The surface we set out to cover was a patch where a strand of the target lay beside a helix, with a mix of greasy and charged side chains between them and loops at the edge. It belonged to a flowering-plant protein annotated as a ribosomal protein/NADH dehydrogenase domain-containing protein, and our binder was a nanobody. Everything you will hear about structures, and about what each sequence change did, was inferred by computation rather than measured.

Here is the target: MFLLQLLNLLRFLYIQRPERVRVEMAWRGNLSRNLKELRVLFCQTSPASAQTREFVQKNYKDLKTLNPRFPILIRECSGVEPQLWARYDMGMEKSVYLEGLTEPQITKMLEELVKGGVAAKA

And here is the starting nanobody: QVQLVETGGGLVQAGGSLRLSCAASGNFDLLQIVGWFRQAPGKQRELVAAIRISGKANYADSVKGRFTISRDNTKGSVYLQMNSLKPEDTAVYYCAAVIFITSSGEYDYWGRGTQVTVSS

Here is the predicted structure of the unmutated complex.
Amino acid sequence: MFLLQLLNLLRFLYIQRPERVRVEMAWRGNLSRNLKELRVLFCQTSPASAQTREFVQKNYKDLKTLNPRFPILIRECSGVEPQLWARYDMGMEKSVYLEGLTEPQITKMLEELVKGGVAAKA
Amino acid sequence: QVQLVETGGGLVQAGGSLRLSCAASGNFDLLQIVGWFRQAPGKQRELVAAIRISGKANYADSVKGRFTISRDNTKGSVYLQMNSLKPEDTAVYYCAAVIFITSSGEYDYWGRGTQVTVSS
């Protein structure tokens, strides 16, 4: 009797997890699993870095909270072009220039980097 | 995620011109580099020209001054204008692209190629 009720409760709690939330947490929570380091380079003041600054402002806290031991390095340098850098196993790195991209596009580029560039390297 | 299709190949006499087109489907605005490679029979594939997302281009020494690479972001296309063609330019020409720049310098997306034949 009690075991069946417990199994029904566990099944009920499992079914209530929305698929969209699971997909969202799958990649944002996977930085530490899939990467060794993330670096974000930008200029503190230049217009070319404005969308990258917005990306950092909106996302840094959540990414750090979900990956508390994972190095996320914010590199503010005068005159630098805005860039993302991902370091993987065996010293392999991927980078992308961010000038001209919107904050949602920058977020998409990060998602692709976290997935190990699966679409790029398959 | 990205498909590349080359057009504009064909037969041309030495001294003539051809214009190759590379149409990209999906994510063209994210392509960091688009390049043209060529492979002649019995030879290794070689880079001919490449253009960065910024519009900056570089060329192999063998084609400098004769070939021009250009990029049209609104049409999602990259072009290779080939002038003063020589029989040595005869090859299959491939369009290739990369979204993420790696230390290896490898390109991740490749077209099927288009034949260019330069008769003497």
């Amino acid at each position: 009797m009690f075991l069946l009720q417990l199994l029904n409760l566990l099944r009920f709690l499992y079914i209530q997890r929305p698929e969209r939330v699971r997909v969202e947490m799958a990649w944002r929570g996977n930085l530490s699993r899939n990467l060794k380091e993330l670096r974000v380079l930008f200029c503190q003041t230049s217009p070319a870095s404005a969308q990258t600054r917005e990306f950092v402002q909106k996302n840094y806290k959540d990414l750090k909270t979900l990956n508390p031991r994972f190095p996320i390095l914010i590199r503010e340098c005068s005159g630098v072009e805005p860039q993302l850098w991902a370091r993987y196993d065996m010293g392999m790195e991927k980078s992308v220039y961010l000038e001209g991209l919107t904050e949602p596009q920058i977020t998409k580029m990060l998602e692709e980097l976290v997935k190990g560039g699966v679409a790029a390297k398959a | 995620q990205v498909q590349l299709v080359e057009t504009g190949g064909g037969l041309v006499q030495a001294g003539g011109s051809l214009r190759l087109s590379c149409a990209a489907s999906g994510n063209f605005d994210l392509l960091q580099i688009v390049g043209w490679f060529r492979q002649a029979p019995g030879k290794q594939r070689e880079l001919v020209a490449a253009i960065r997302i910024s519009g900056k281009a570089n060329y192999a020494d063998s084609v400098k001054g004769r070939f021009t690479i250009s990029r049209d972001n609104t049409k999602g296309s990259v072009y290779l204008q080939m002038n003063s063609l020589k029989p040595e330019d005869t090859a299959v020409y491939y369009c290739a692209a990369v979204i993420f720049i790696t230390s290896s310098g490898e390109y991740d997306y490749w077209g099927r190629g288009t034949q260019v034949t330069v008769s003497s």

Numbering ran sequentially along each chain, with no antibody scheme. At the start, the binder's CDR1 loop laid Leu30 on the target's Met109, and Gln32 on its Val96 and Tyr97. The binder's CDR3 supplied Ile99, Phe100, Ile101 and Thr102, which together spanned the strand and the helix. Every replacement was made in the binder, and each mutant was built from and compared with the best design so far, the incumbent.

With F100N + D108S in place, the incumbent was predicted to remain the better binder. The binder's Phe100 had rested against the target's Lys94, Val96, Met109, Glu112 and Leu113, while Asp108, also in CDR3, had no lasting contact. The mutant could not be placed on the target with confidence. Trading a broad ring for a short polar amide was the likelier cause, although this pair could not separate the two replacements.

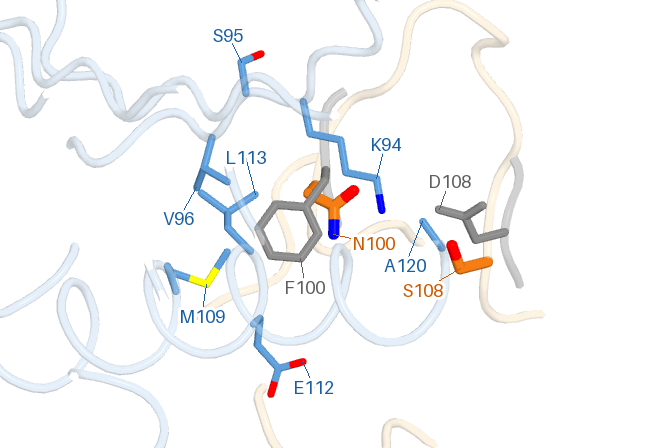
F100N + D108S near the target's Lys94, Val96, Met109, Glu112 and Leu113, with old side chains in gray, new ones in orange and target residues in blue. The close-ups each come from a single predicted structure, whose polar contacts are dashed; the discussion ignores those that don't recur across predictions.

L30A + E106R yielded a binder predicted to grip the target about as firmly as the incumbent. Alanine at position 30 still touched the target's Met109, and position 106 in CDR3 stayed clear of the target with either charge. Leucine's extra bulk seemed dispensable.

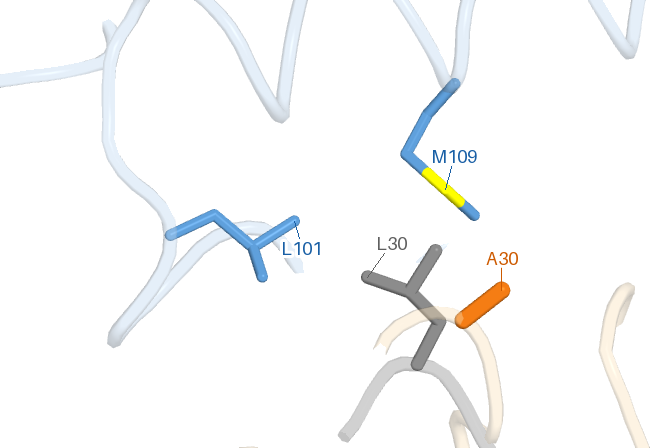
L30A beside the target's Leu101 and Met109.

For F100Q, the predicted binding came out level with the incumbent's. Glutamine kept phenylalanine's contacts with the target's Lys94, Val96 and Leu113, and added hydrogen bonds to Lys94 and the backbone of Glu112. It let go of Met109, which the binder's Gln32 picked up. So a ring was not required here, perhaps because glutamine was long enough to pack and reach polar partners too.

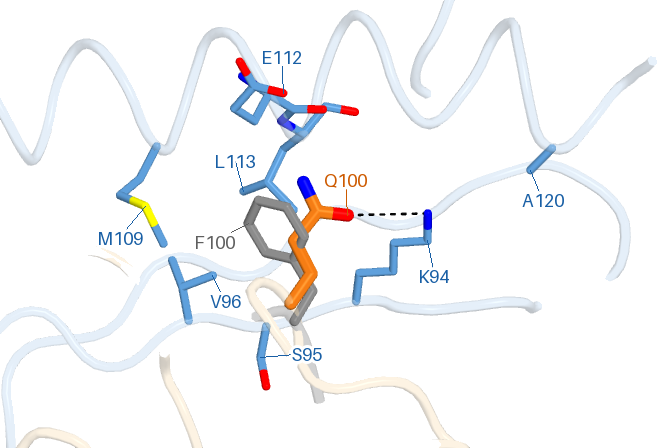
F100Q among the target's Lys94, Val96, Met109, Glu112 and Leu113.

Judged against the incumbent, I99S conferred no real change in predicted binding. Isoleucine had leaned on the target's Met109, whereas the small serine only grazed Met109 and Val96. That greasy contact apparently carried little weight.

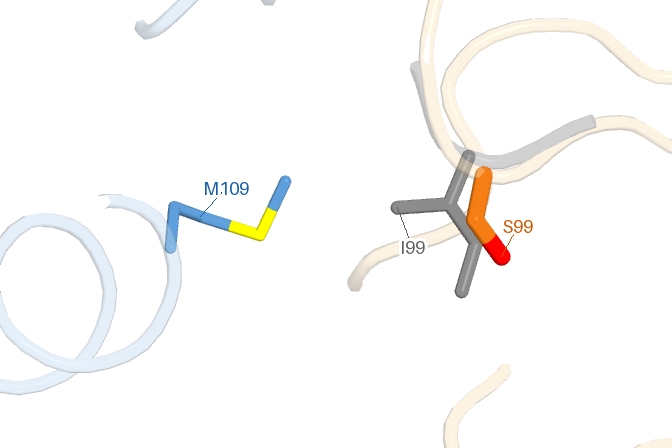
I99S next to the target's Met109.

With L30M in place, the incumbent was roughly matched in predicted binding. The long, flexible methionine kept leucine's contact with the target's Met109 and spread along the helix to Lys108 and Glu112. Touching more of the target, you see, did not have to mean a better design.

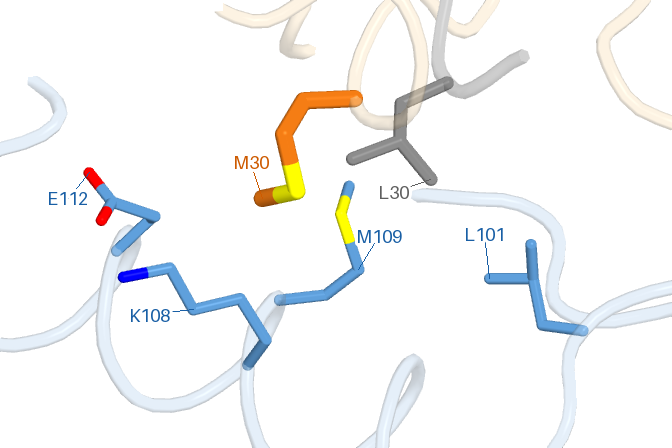
L30M with the target's Leu101, Lys108, Met109 and Glu112.

D108A yielded a binder expected to hold on about as firmly as the incumbent. Neither aspartate nor alanine engaged the target steadily, and the binder's Thr102 slipped off the target's Lys94 at no evident cost. This tolerance strengthened the suspicion that asparagine at 100 had caused the earlier loss.

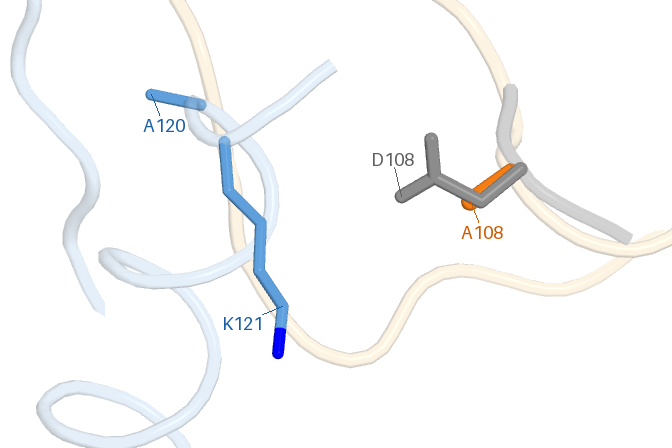
D108A near the target's Ala120 and Lys121.

For I101V, the predicted result was a loss of binding relative to the incumbent. The binder's Ile101 had made a backbone-to-backbone hydrogen bond with the target's Ser95 and laid its side chain on Tyr97. With valine, just one carbon smaller, no reliable bound arrangement emerged. Valine has the same backbone groups, so I would infer that isoleucine's extra reach toward the tyrosine helped seat the loop.

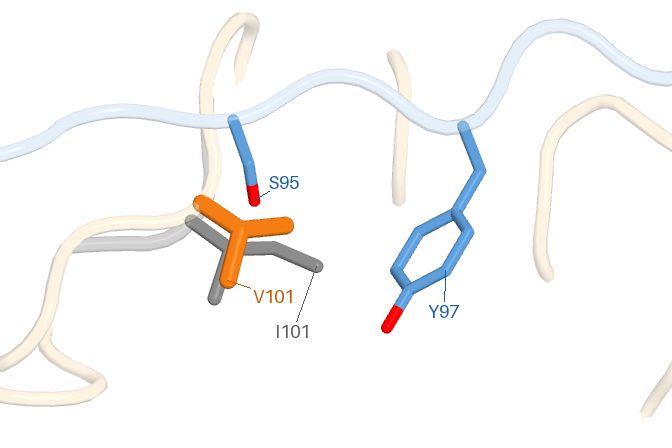
I101V beside the target's Ser95 and Tyr97.

Set against the incumbent, D108R left predicted binding about where it was. Arginine found no stable partner on the target, just as aspartate had found none. Elsewhere, the binder's Ser54 in CDR2 met the target's Glu99, and Thr102 again left Lys94. Even reversing the charge at 108 made little difference.

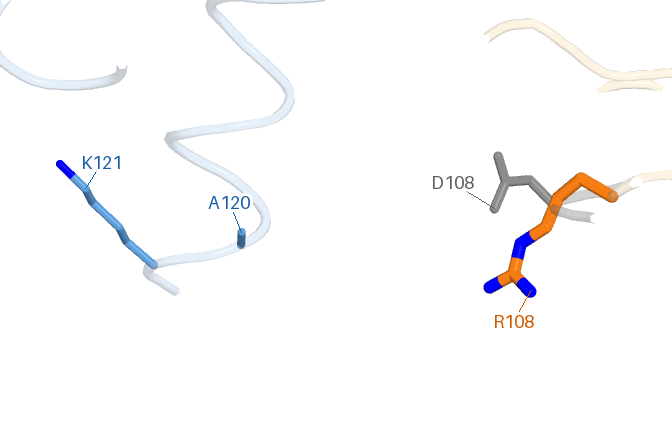
D108R near the target's Ala120 and Lys121.

With Q32Y + Y109N in place, the incumbent was predicted to be by far the better binder. The binder's Gln32 had nestled against the target's Val96 and Tyr97 and hydrogen-bonded to the Tyr97 backbone, while its Tyr109 in CDR3 merely brushed the target's Ala119. The mutant's position on the target was left uncertain. A bulky ring might have crowded the strand and displaced that bond, but two things had changed at once.

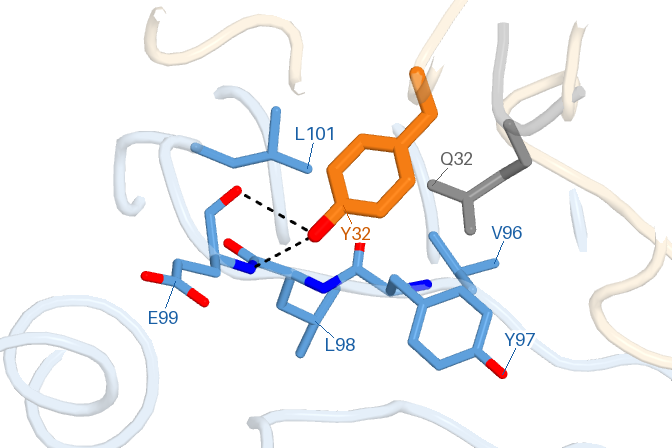
Q32Y along the target's Val96, Tyr97, Leu98, Glu99 and Leu101.

Y109Q yielded a binder with much the same predicted grip as the incumbent. The faint touch on the target's Ala119 disappeared, and nothing replaced it. Since the binder could spare this tyrosine, position 32 became the stronger suspect for the previous mutant's large loss, though asparagine at 109 was never tried alone.

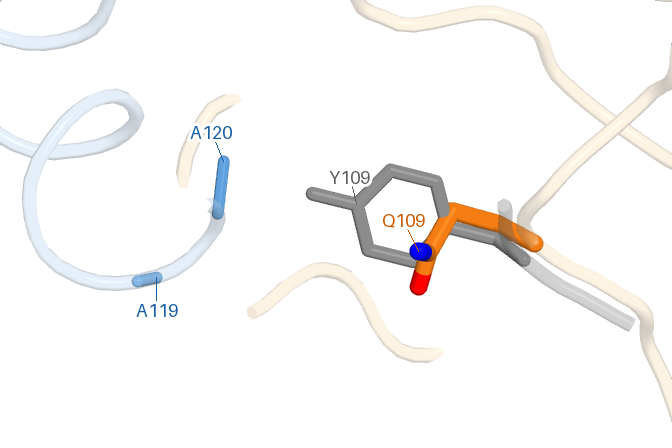
Y109Q near the target's Ala119 and Ala120.

For I99T + D108A, the computed binding showed parity with the incumbent. Threonine, like serine before it, traded isoleucine's packing on the target's Met109 for a light touch on Met109 and Val96. Ala108 stayed out of contact, and the binder's Ser54 reached the target's Glu99. We were still working from the starting sequence.

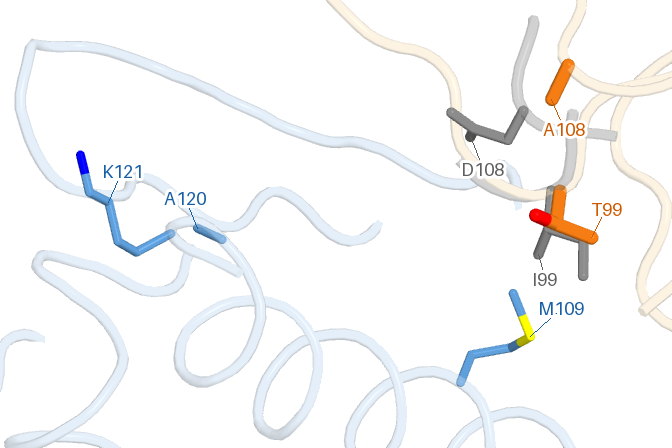
I99T + D108A with the target's Met109, Ala120 and Lys121.

Judged against the incumbent, Q32N conferred greatly improved predicted binding, and this mutant became the incumbent. Asparagine did what glutamine had done, lying against the target's Val96 and Tyr97 and hydrogen-bonding to the Tyr97 backbone. The one addition, Ser54 on the target's Glu99, had also appeared in mutants that gained nothing, so the contacts did not explain the size of the gain. Possibly the shorter amide made the same bond with less freedom to move.

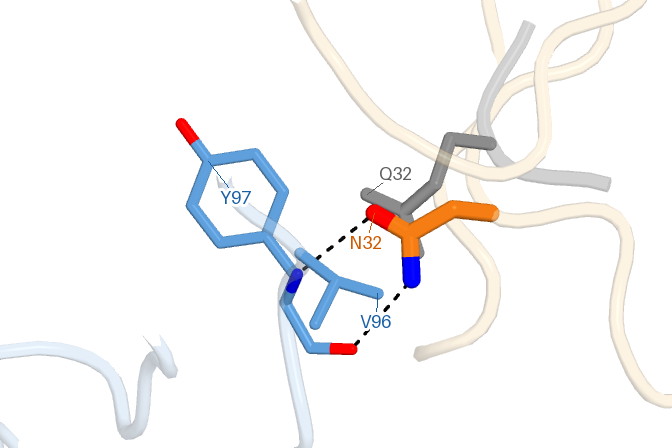
Q32N against the target's Val96 and Tyr97.

With N32L in place, the new incumbent was predicted to stay the better binder. Leucine, similar in size to asparagine, kept the target's Val96 and reached Leu101 and Met109, but it gave up Tyr97 and had no side-chain group to bond with that backbone. The added greasy contact evidently did not repay the lost polar anchor.

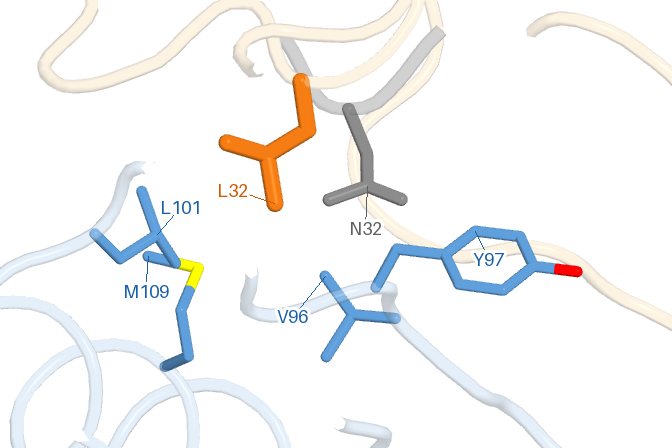
N32L among the target's Val96, Tyr97, Leu101 and Met109.

F100L yielded a binder predicted to grip more firmly than the incumbent, and we carried it forward alongside Asn32. Leucine kept the target's Lys94, Glu112 and Leu113 while releasing Val96 and Met109. The binder's Ile101 now also packed against the target's Ser95, and Leu30 came off Met109. A more compact hydrophobic side chain may have let CDR3 settle closer to the strand.

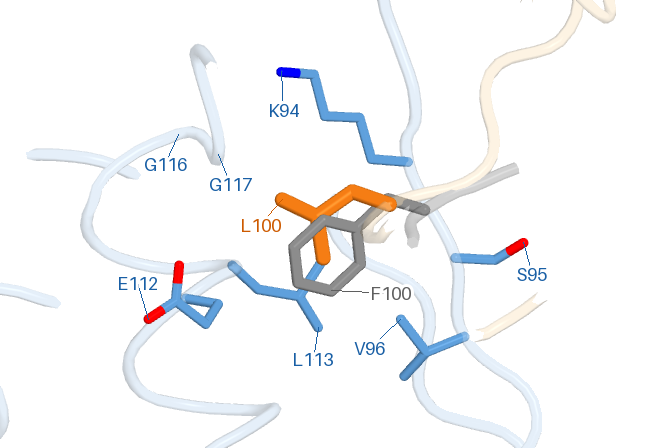
F100L with the target's Lys94, Ser95, Val96, Glu112 and Leu113.

For L100R, the predicted result was a large loss of binding relative to the incumbent. Arginine formed a salt bridge with the target's Glu112 and touched Val96 and Leu113, and the binder's Ser103 gained a backbone hydrogen bond to the target's Glu93. But leucine's contact with Lys94 went, as did Ile101's packing on Ser95. So did the incumbent's contact from Leu30 to the target's Lys108, and its salt bridge from Lys56 to the target's Glu99. A long positive side chain probably sat badly beside Lys94 and shifted the loop.

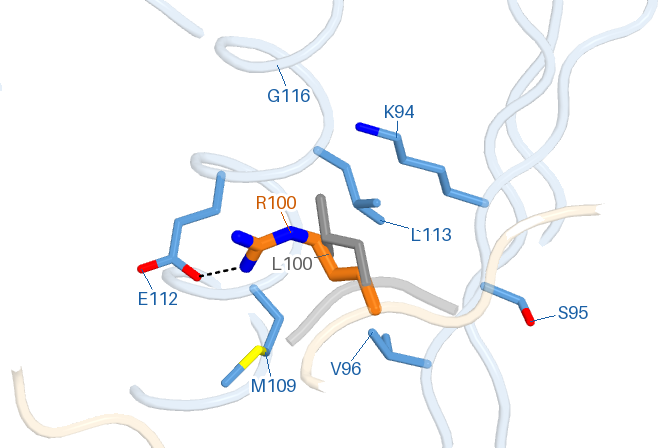
L100R among the target's Lys94, Val96, Glu112 and Leu113.

Set against the incumbent, D29F + A57T conferred improved predicted binding, and both replacements were kept. In CDR1, Asp29 had made no lasting contact, whereas phenylalanine lay across the target's Leu101, Gln105 and Lys108, where a ring could cover both leucine and the carbon stems of polar side chains. Position 57 in CDR2 stayed off the target before and after. The binder's Leu30 lost Lys108, and Lys56 lost its salt bridge to Glu99. The ring was the plausible source of the gain, but no mutant isolated it.

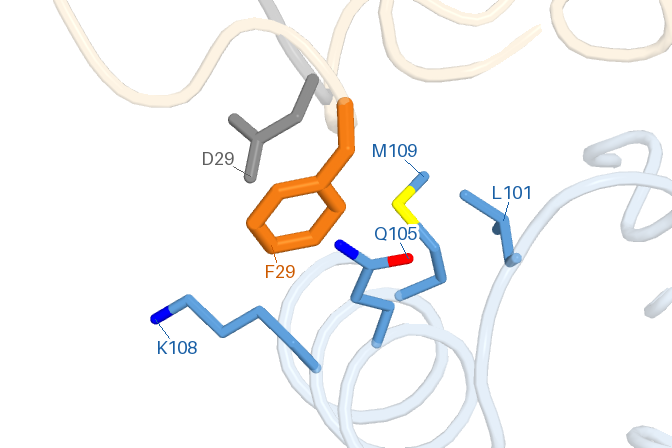
D29F with the target's Leu101, Gln105, Lys108 and Met109.

With I99K + T102D in place, the incumbent was about matched in predicted binding, and it stayed. The binder's Ile99 by now only skimmed the target's Val96 and Met109, and lysine there made a salt bridge with Glu112. Aspartate at 102 swapped threonine's packing on Lys94 for a glancing touch on Glu93 and Lys94, while the binder's Leu30 returned to Met109. Either the two replacements offset each other or neither mattered much.

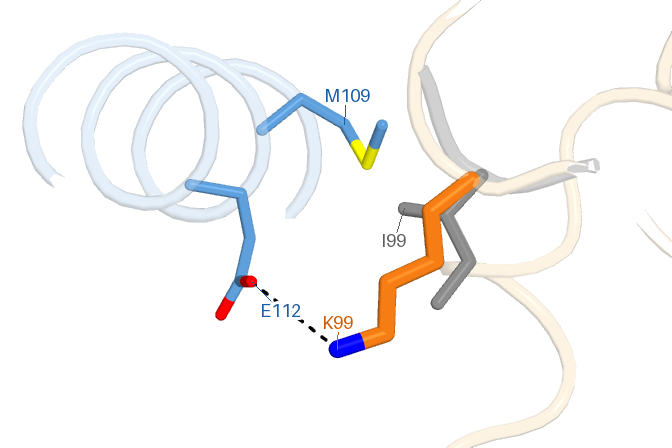
I99K beside the target's Met109 and Glu112.

That left Q32N + F100L + D29F + A57T as the best design overall, predicted to bind far better than the start and with a confidently modelled interface.

Here is its sequence: QVQLVETGGGLVQAGGSLRLSCAASGNFFLLNIVGWFRQAPGKQRELVAAIRISGKTNYADSVKGRFTISRDNTKGSVYLQMNSLKPEDTAVYYCAAVILITSSGEYDYWGRGTQVTVSS

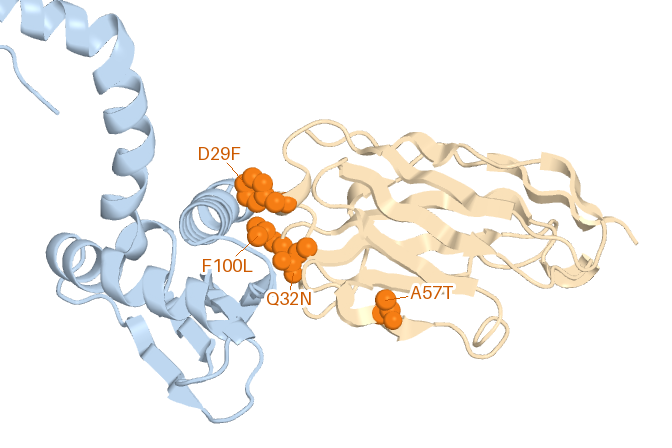
The final complex, with the target in pale blue, the binder in pale orange and the side chains that differed from the start as orange spheres.

So what did this target want? Along its strand, the predictions favored a short amide at binder position 32, bonded to the Tyr97 backbone, and isoleucine at 101, pairing with Ser95 and packing on Tyr97. Between strand and helix, they favored leucine at 100 against Lys94, Glu112 and Leu113, with phenylalanine and glutamine about equal to each other. They also favored phenylalanine at 29 over Leu101, Gln105 and Lys108, though only as tested together with Thr57.

The binder's CDR2 completed the modelled interface, with Arg52 and Lys56 forming salt bridges to the target's Glu81, Arg52 and Ile53 on Tyr97, and Ser54 on Glu99, but those positions were never varied. Binder positions 30, 99, 102, 106, 108 and 109 tolerated change, some only tested in pairs.

The predictions argued against leucine at 32, valine at 101 and arginine at 100, and less certainly against tyrosine at 32 and asparagine at 100. Above all, they favored a close fit at these few positions over simply adding contacts or salt bridges.